Biochemist: The target is a putative gamma-glutamylcyclotransferase from Sordariales, possibly just one domain of it: MPTNYLLEREEPKPDVYEPVYYFFYGTLMKPDILKGVLRLQTEPILRPANVYGYELTNWGQYKALIDGKPGVALAGCAYLVESLDHEYRLAKYETGAYTLKPCNIYFTDNPDGREDEEPTPGETFKYAGDAVALKEGRFDRVLWELQMGTRLPPAWGRGDEGGKTK

The starting minibinder is: SLSDIFSRLFRIIIELMMHGLSPALLDEMYEIADEIEENGYPEIGRAARALADKVRRGEDVSPEEMYKVLFMLQMAEIRLERRAQQ

The two are predicted to dock like this:
Amino acid sequence: MPTNYLLEREEPKPDVYEPVYYFFYGTLMKPDILKGVLRLQTEPILRPANVYGYELTNWGQYKALIDGKPGVALAGCAYLVESLDHEYRLAKYETGAYTLKPCNIYFTDNPDGREDEEPTPGETFKYAGDAVALKEGRFDRVLWELQMGTRLPPAWGRGDEGGKTK
Amino acid sequence: SLSDIFSRLFRIIIELMMHGLSPALLDEMYEIADEIEENGYPEIGRAARALADKVRRGEDVSPEEMYKVLFMLQMAEIRLERRAQQ
């Protein structure tokens, strides 16, 4: 029976990773920076795109994406991320000051010059702390905990606070 | 389920951060790495095995190396949840 049980071993599934678009609005829009962060061998393809309902504010030398008025476009670009390693490198580059949020990406590189009518689902780095405290220049406790690396988010911001899921 | 396997690895890595791993937990970490790879997540499986190898050899494991695996688990879990909703 040894050959039978060897033949009954479960076959490994192929890699089930699905590439995902990330929307950029800051330094990662620069191809040379993105190439370096991801250690790419060829120039990355960044597609111009809009997101809605967000606005940019400043945090020192950095831009911070926060909630904005509905219907207002924010221009940037999107890149198709093809591995978990690359997602980690992006998150590391953005540090713990930002958290990933799902977003609707409207590409603007169509031949007719029009914005896509239907969005493409993607991710973006949104400021993780209190937007009011950021505008007032106060120290943000969420940022401090992430920079110190002393605690991992228990739900990764997913289940329990984002547990306003339907 | 795959989500249970991800949760178990998550807890083993937290244990590694806090206390180190017993030989039994280290063996379990290898078994979980194999299961994860078999279920279509070879990046996570390889990263988990690389951590386990360092622990077996008595080498220091940096917080960054552990955070990377926890990040990968989080992303995989989020994507698994989205796929189940479709």

Structural biologist: Every structure and binding effect we discuss is a computed prediction, not a measurement.

Biochemist: What happens with asparagine in place of the binder's Phe71 and arginine in place of Gln74?

Structural biologist: Both sit in the fourth helix. Phe71 rests against the target's Glu87, Tyr88, Ala91 and Leu100, while Gln74 has no lasting contact. Predicted affinity is lower, and the mutant has no reliable pose. Small, polar asparagine probably cannot replace the ring, though arginine may share the blame.

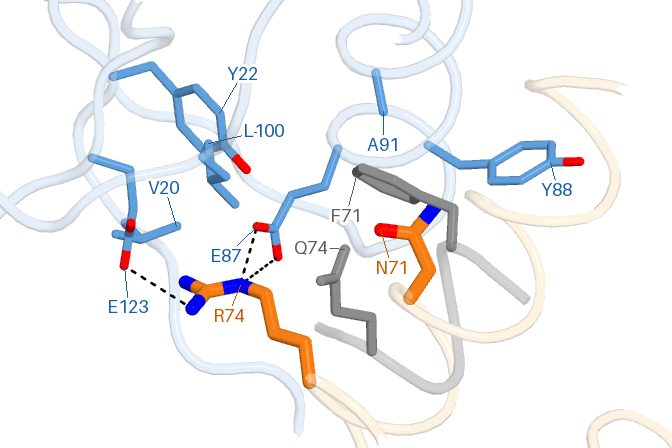
Asn71 and Arg74 near the target's Glu87, Tyr88, Ala91 and Leu100, with old side chains gray, new ones orange and target residues blue. Only one of the repeated predictions is pictured each time, with dashes for its possible hydrogen bonds; the text follows the consensus of the predictions, so the two can differ.

Biochemist: And phenylalanine in place of both Tyr41 and Glu43?

Structural biologist: Tyr41, in a loop, touches the target's Val16. Glu43, in the third helix, lies against the target's Leu84 and hydrogen-bonds to the backbone there and at Asp85. The pair is expected to hurt, and placement becomes uncertain. Phenylalanine's side chain cannot make those hydrogen bonds, but the edits aren't tested separately.

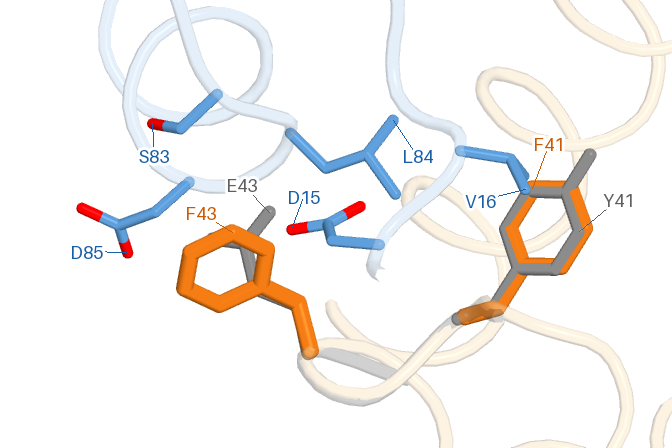
Phe41 and Phe43, overlaid on the parent's pose, near the target's Val16, Leu84 and Asp85.

Biochemist: What about isoleucine in place of Tyr67?

Structural biologist: This fourth-helix tyrosine leans on Leu152 in a target loop. Computed binding goes down, with no dependable pose. Isoleucine is hydrophobic too, so I suspect the ring's reach or flat shape matters.

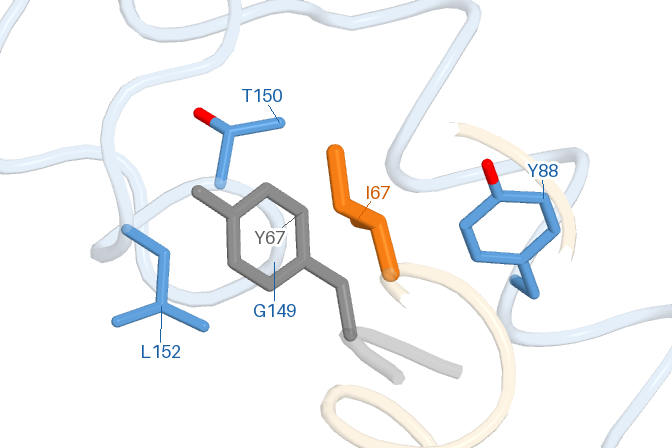
Ile67 with the target's Tyr88 and Leu152.

Biochemist: Suppose we put serine in place of Glu43 and tyrosine in place of Met75.

Structural biologist: Glu43 holds the target backbone, and Met75, in the fourth helix, contacts the target's Leu84 and Leu100. Predicted affinity is about the same, so the parent sequence stays. The binder shifts, with Ser43 hydrogen-bonding to the target's Asp15 and Tyr75 meeting its Glu87, Ala91 and Leu100. New contacts may simply offset lost ones.

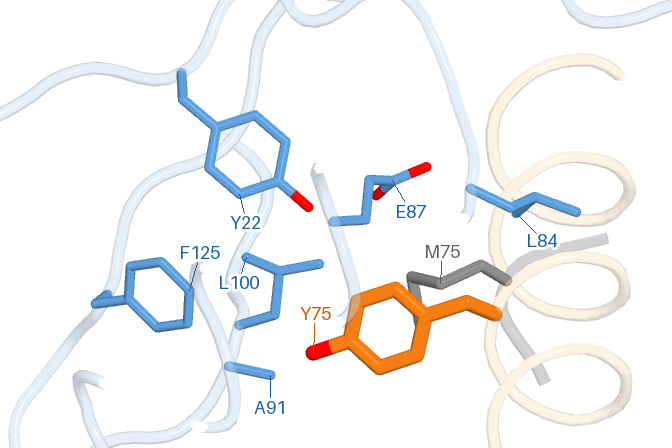
Tyr75 among the target's Leu84, Glu87, Ala91 and Leu100.

Biochemist: How does aspartate in place of both Glu64 and Gln74 fare?

Structural biologist: Glu64, early in the fourth helix, touches the target's Tyr88 and Lys92, with a backbone hydrogen bond to the first and a salt bridge to the second. Gln74 has no regular partner. Computed binding goes down sharply. No trustworthy pose emerges, and this mutant alone cannot tell us which edit is responsible.

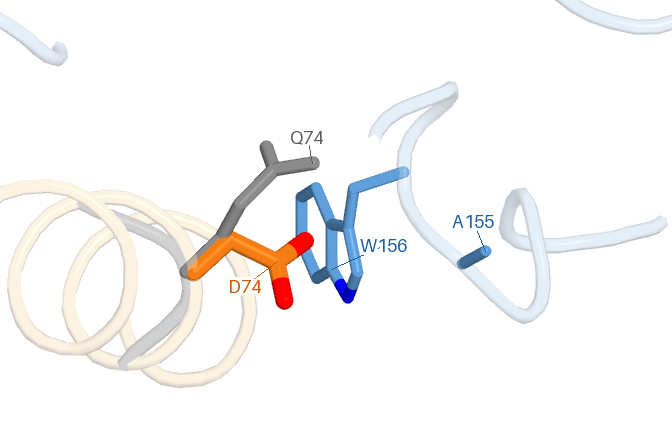
Asp74, overlaid on the parent's pose, near the target's Ala155 and Trp156.

Biochemist: And proline in place of Phe71?

Structural biologist: That removes the ring lying across the target's Glu87, Tyr88, Ala91 and Leu100. It is expected to hurt badly, and the binder finds no clear position. Like asparagine, proline probably leaves that surface uncovered, and it may also kink the helix.

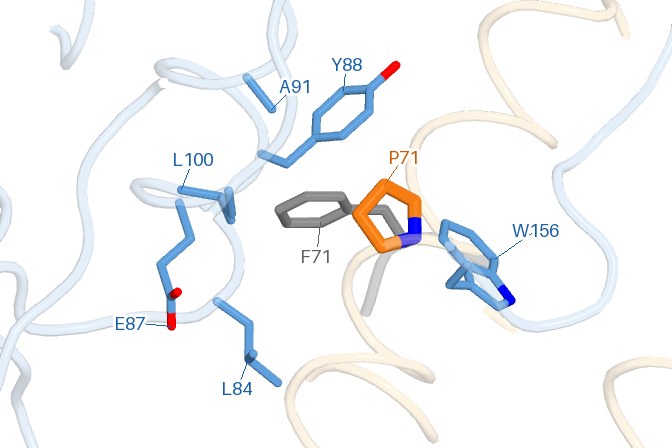
Pro71, overlaid on the parent's pose, facing the target's Glu87, Tyr88, Ala91 and Leu100.

Biochemist: What of glutamine in place of Glu38, with tyrosine in place of Leu70?

Structural biologist: Glu38, in the second helix, makes a backbone-to-backbone hydrogen bond with the target's Lys13. Leu70, in the fourth, touches the target's Trp156. Predicted affinity is lower, without a credible pose. Glutamine could keep a backbone bond, so the lost charge or tyrosine's bulk seems a likelier cause.

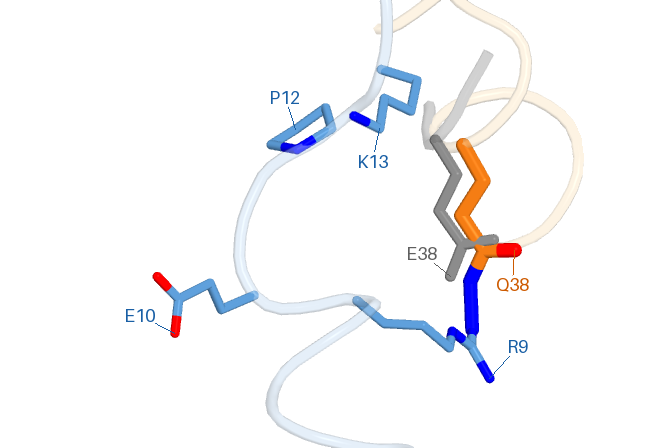
Gln38 beside the target's Pro12 and Lys13.

Biochemist: How about leucine in place of Glu64 and glycine in place of Ala76?

Structural biologist: Glu64 pairs with the target's Lys92, while Ala76, further along the same helix, has no persistent contact. Computed binding goes down steeply, and the pose is unresolved. Leucine cannot form a salt bridge and glycine tends to loosen helices, so either could contribute.

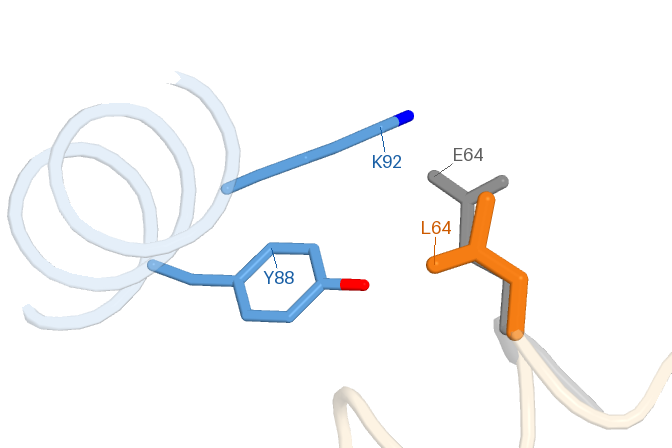
Leu64, overlaid on the parent's pose, by the target's Tyr88 and Lys92.

Biochemist: What does serine in place of Lys68 do?

Structural biologist: This fourth-helix lysine forms a salt bridge with the target's Asp85 and lies along its Tyr88. Predicted affinity is much lower, and no convincing pose remains. Serine presumably lacks both the charge and the length for those jobs.

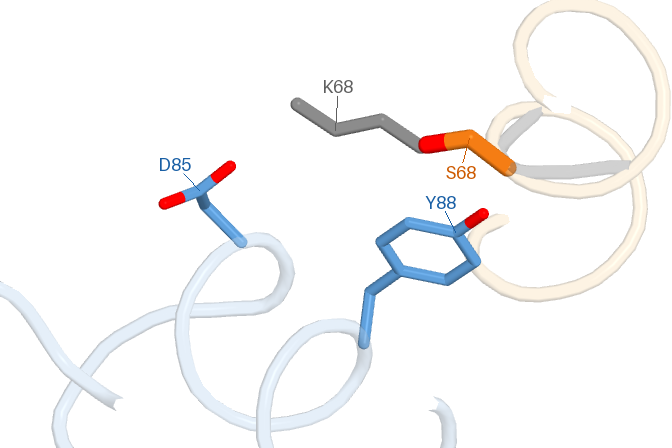
Ser68, overlaid on the parent's pose, opposite the target's Asp85 and Tyr88.

Biochemist: And aspartate in place of Glu64, by itself?

Structural biologist: Again the old residue engages the target's Tyr88 and Lys92. Computed binding goes up greatly, and this becomes the parent sequence. Asp64 keeps those interactions and adds a hydrogen bond to Tyr88. As the binder shifts, its Glu37 meets the target's Lys13 and its Met75 leaves the target's Leu84. The shorter acid probably fits this spot better. That suggests Asp74 was the trouble in the earlier pair.

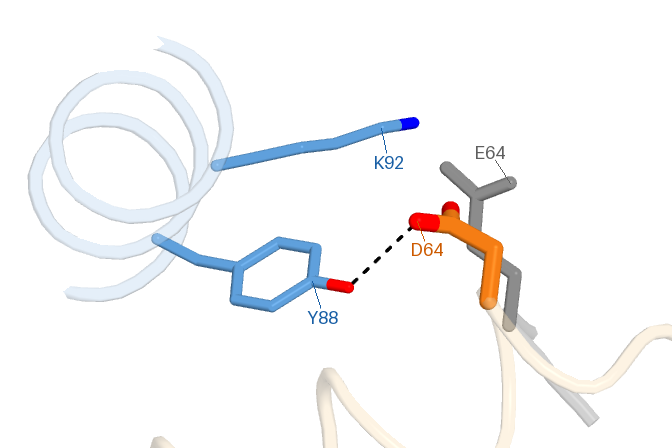
Asp64 with the target's Tyr88 and Lys92.

Biochemist: From that parent, what about methionine in place of Gln74 and glutamate in place of Arg82?

Structural biologist: Gln74 has no stable contact, but Arg82, late in the fourth helix, forms a salt bridge with the target's Glu123. These edits are expected to hurt severely, leaving the pose in doubt. Setting one acid opposite another is a plausible cause, although every mutant altering Gln74 has also fared poorly.

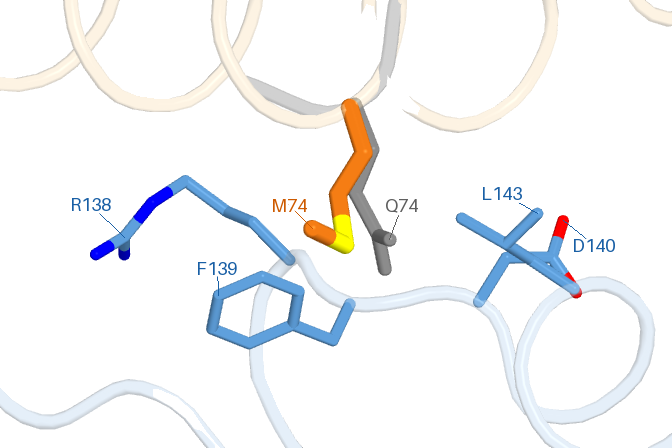
Met74, overlaid on the parent's pose, near the target's Arg138, Phe139, Asp140 and Leu143.

Biochemist: And lysine in place of Arg83?

Structural biologist: Near the binder's end, Arg83 pairs with the target's Glu18 and hydrogen-bonds to the backbone of its Val16. Computed binding hardly moves, and the edit isn't kept. Lys83 retains only the salt bridge, while a shift brings the binder's Arg82 against the target's Pro102. Either positive side chain seems adequate.

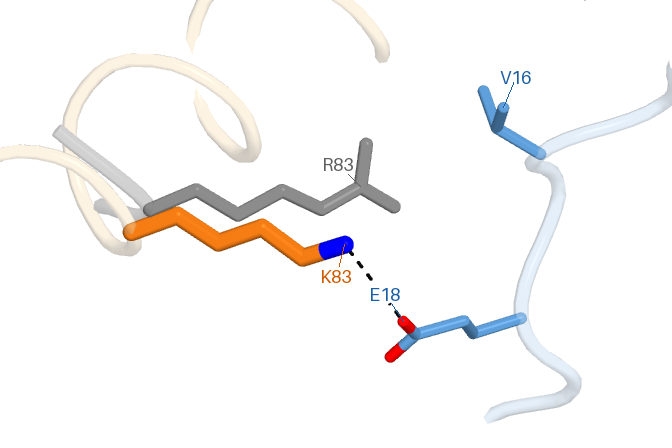
Lys83 with the target's Val16 and Glu18.

Biochemist: What happens with serine in place of Ile78?

Structural biologist: Ile78 sits in the fourth helix without consistently touching the target. Predicted affinity is far lower, and the binder cannot be placed reliably. The contacts don't explain this, though isoleucine may support the binder's own fold.

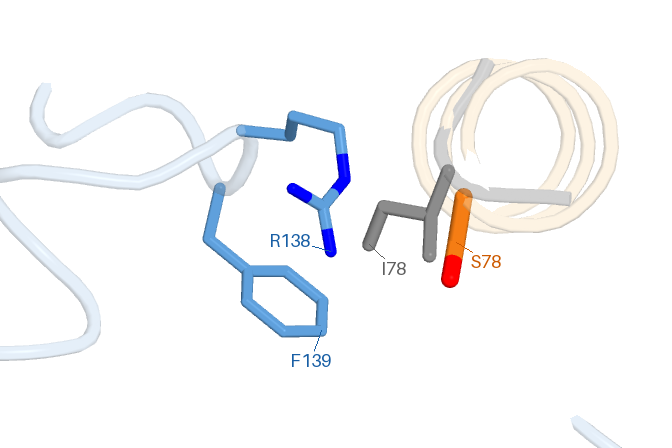
Ser78, overlaid on the parent's pose, near the target's Arg138 and Phe139.

Biochemist: Take glutamate in place of both the binder's Met18 and Pro63.

Structural biologist: They lie in the first and fourth helices, and neither has a regular target partner. The pair is expected to help, and both edits enter the parent sequence. Neither glutamate makes a lasting contact. The pose shifts, parting the binder's Glu37 from the target's Lys13 and the binder's Arg83 from the target's Val16 backbone. The contacts don't account for the gain, and neither edit can be credited alone.

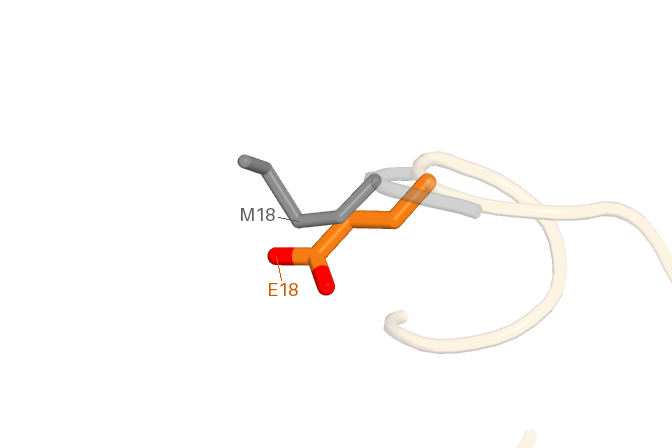
The binder's Glu18, with no target residue near enough to draw.

Biochemist: What about glutamate in place of Asp60 and arginine in place of Met75?

Structural biologist: Asp60 is in a loop with no steady partner, and Met75 now touches the target's Leu100. Computed binding goes down a long way. Glu60 still has no partner, while Arg75 leaves Leu100 for the target's Leu84 and a salt bridge with its Glu87. The binder shifts, so its Gly40 and Tyr41 lose the target's Val16 and its Glu43 approaches the like-charged target Asp15. Those costs may outweigh the new bridge.

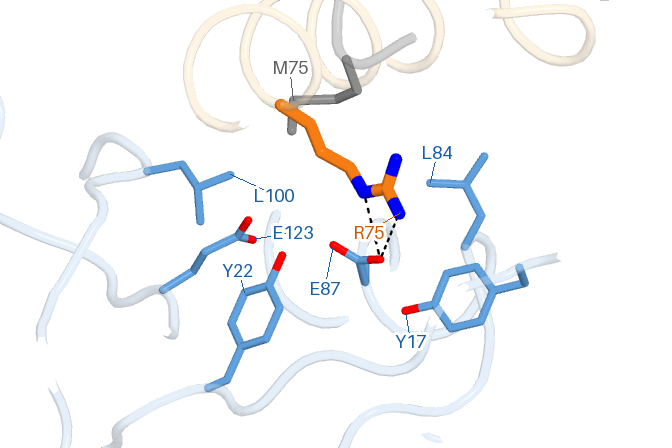
Arg75 among the target's Leu84, Glu87 and Leu100.

Biochemist: And threonine in place of Ala76?

Structural biologist: Ala76 has no sustained contact with the target. Predicted affinity is higher, so the edit joins the parent sequence. Thr76 only grazes the target's Leu84, but the binder's Glu63 gains a salt bridge with the target's Arg151, and its Phe71 settles against the target's Leu100. The benefit may come indirectly, from how the helix sits.

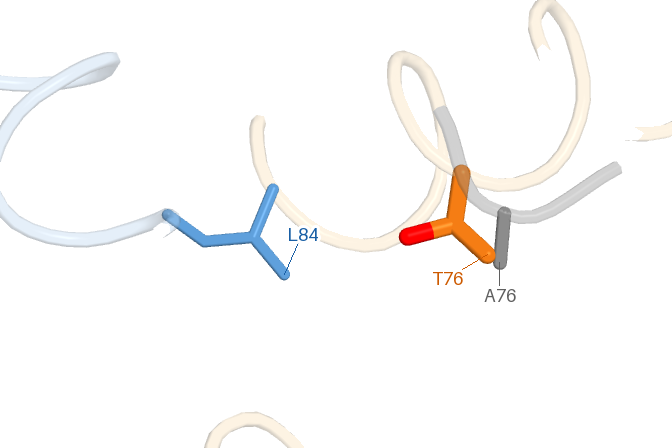
Thr76 beside the target's Leu84.

Biochemist: Which design comes out best overall?

Structural biologist: That one, carrying Glu18, Glu63, Asp64 and Thr76. Its predicted affinity is far higher than the starting design's, and its interface is modelled with confidence. Its sequence is: SLSDIFSRLFRIIIELMEHGLSPALLDEMYEIADEIEENGYPEIGRAARALADKVRRGEDVSEDEMYKVLFMLQMTEIRLERRAQQ

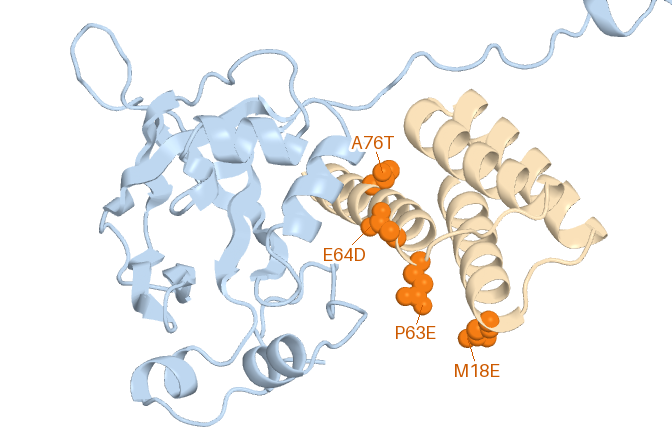
The final complex, with the target pale blue, the binder pale orange and side chains that differ from the start as orange spheres.

Biochemist: So what does this target want from a binder?

Structural biologist: The predictions favor a helix laid against the target's Leu84 to Lys92 stretch, with a hydrophobic middle and matched charges around it. On the binder, that means aromatic rings at 67 and 71, covering the target's Tyr88, Ala91, Leu100 and Leu152, supported by Met72 and an uncharged residue at 75. Threonine is preferred to alanine at 76.

They favor a short acid at binder position 64 for the target's Tyr88 and Lys92, and lysine at 68 for its Asp85. The binder's Glu63 pairs with the target's Arg151, and its Arg79 and Arg82 serve the target's Glu87 and Glu123. Beside the helix, binder residues 38 to 44 hold the target's Lys13 to Val16 loop and Leu84, partly through backbone hydrogen bonds.

Avoid isoleucine at 67, proline at 71 and serine at 68 or 78. Aspartate at 74 also looks unfavorable. Evidence from paired edits is less certain, but it warns against glutamate at 82, arginine at 75 and glycine at 76.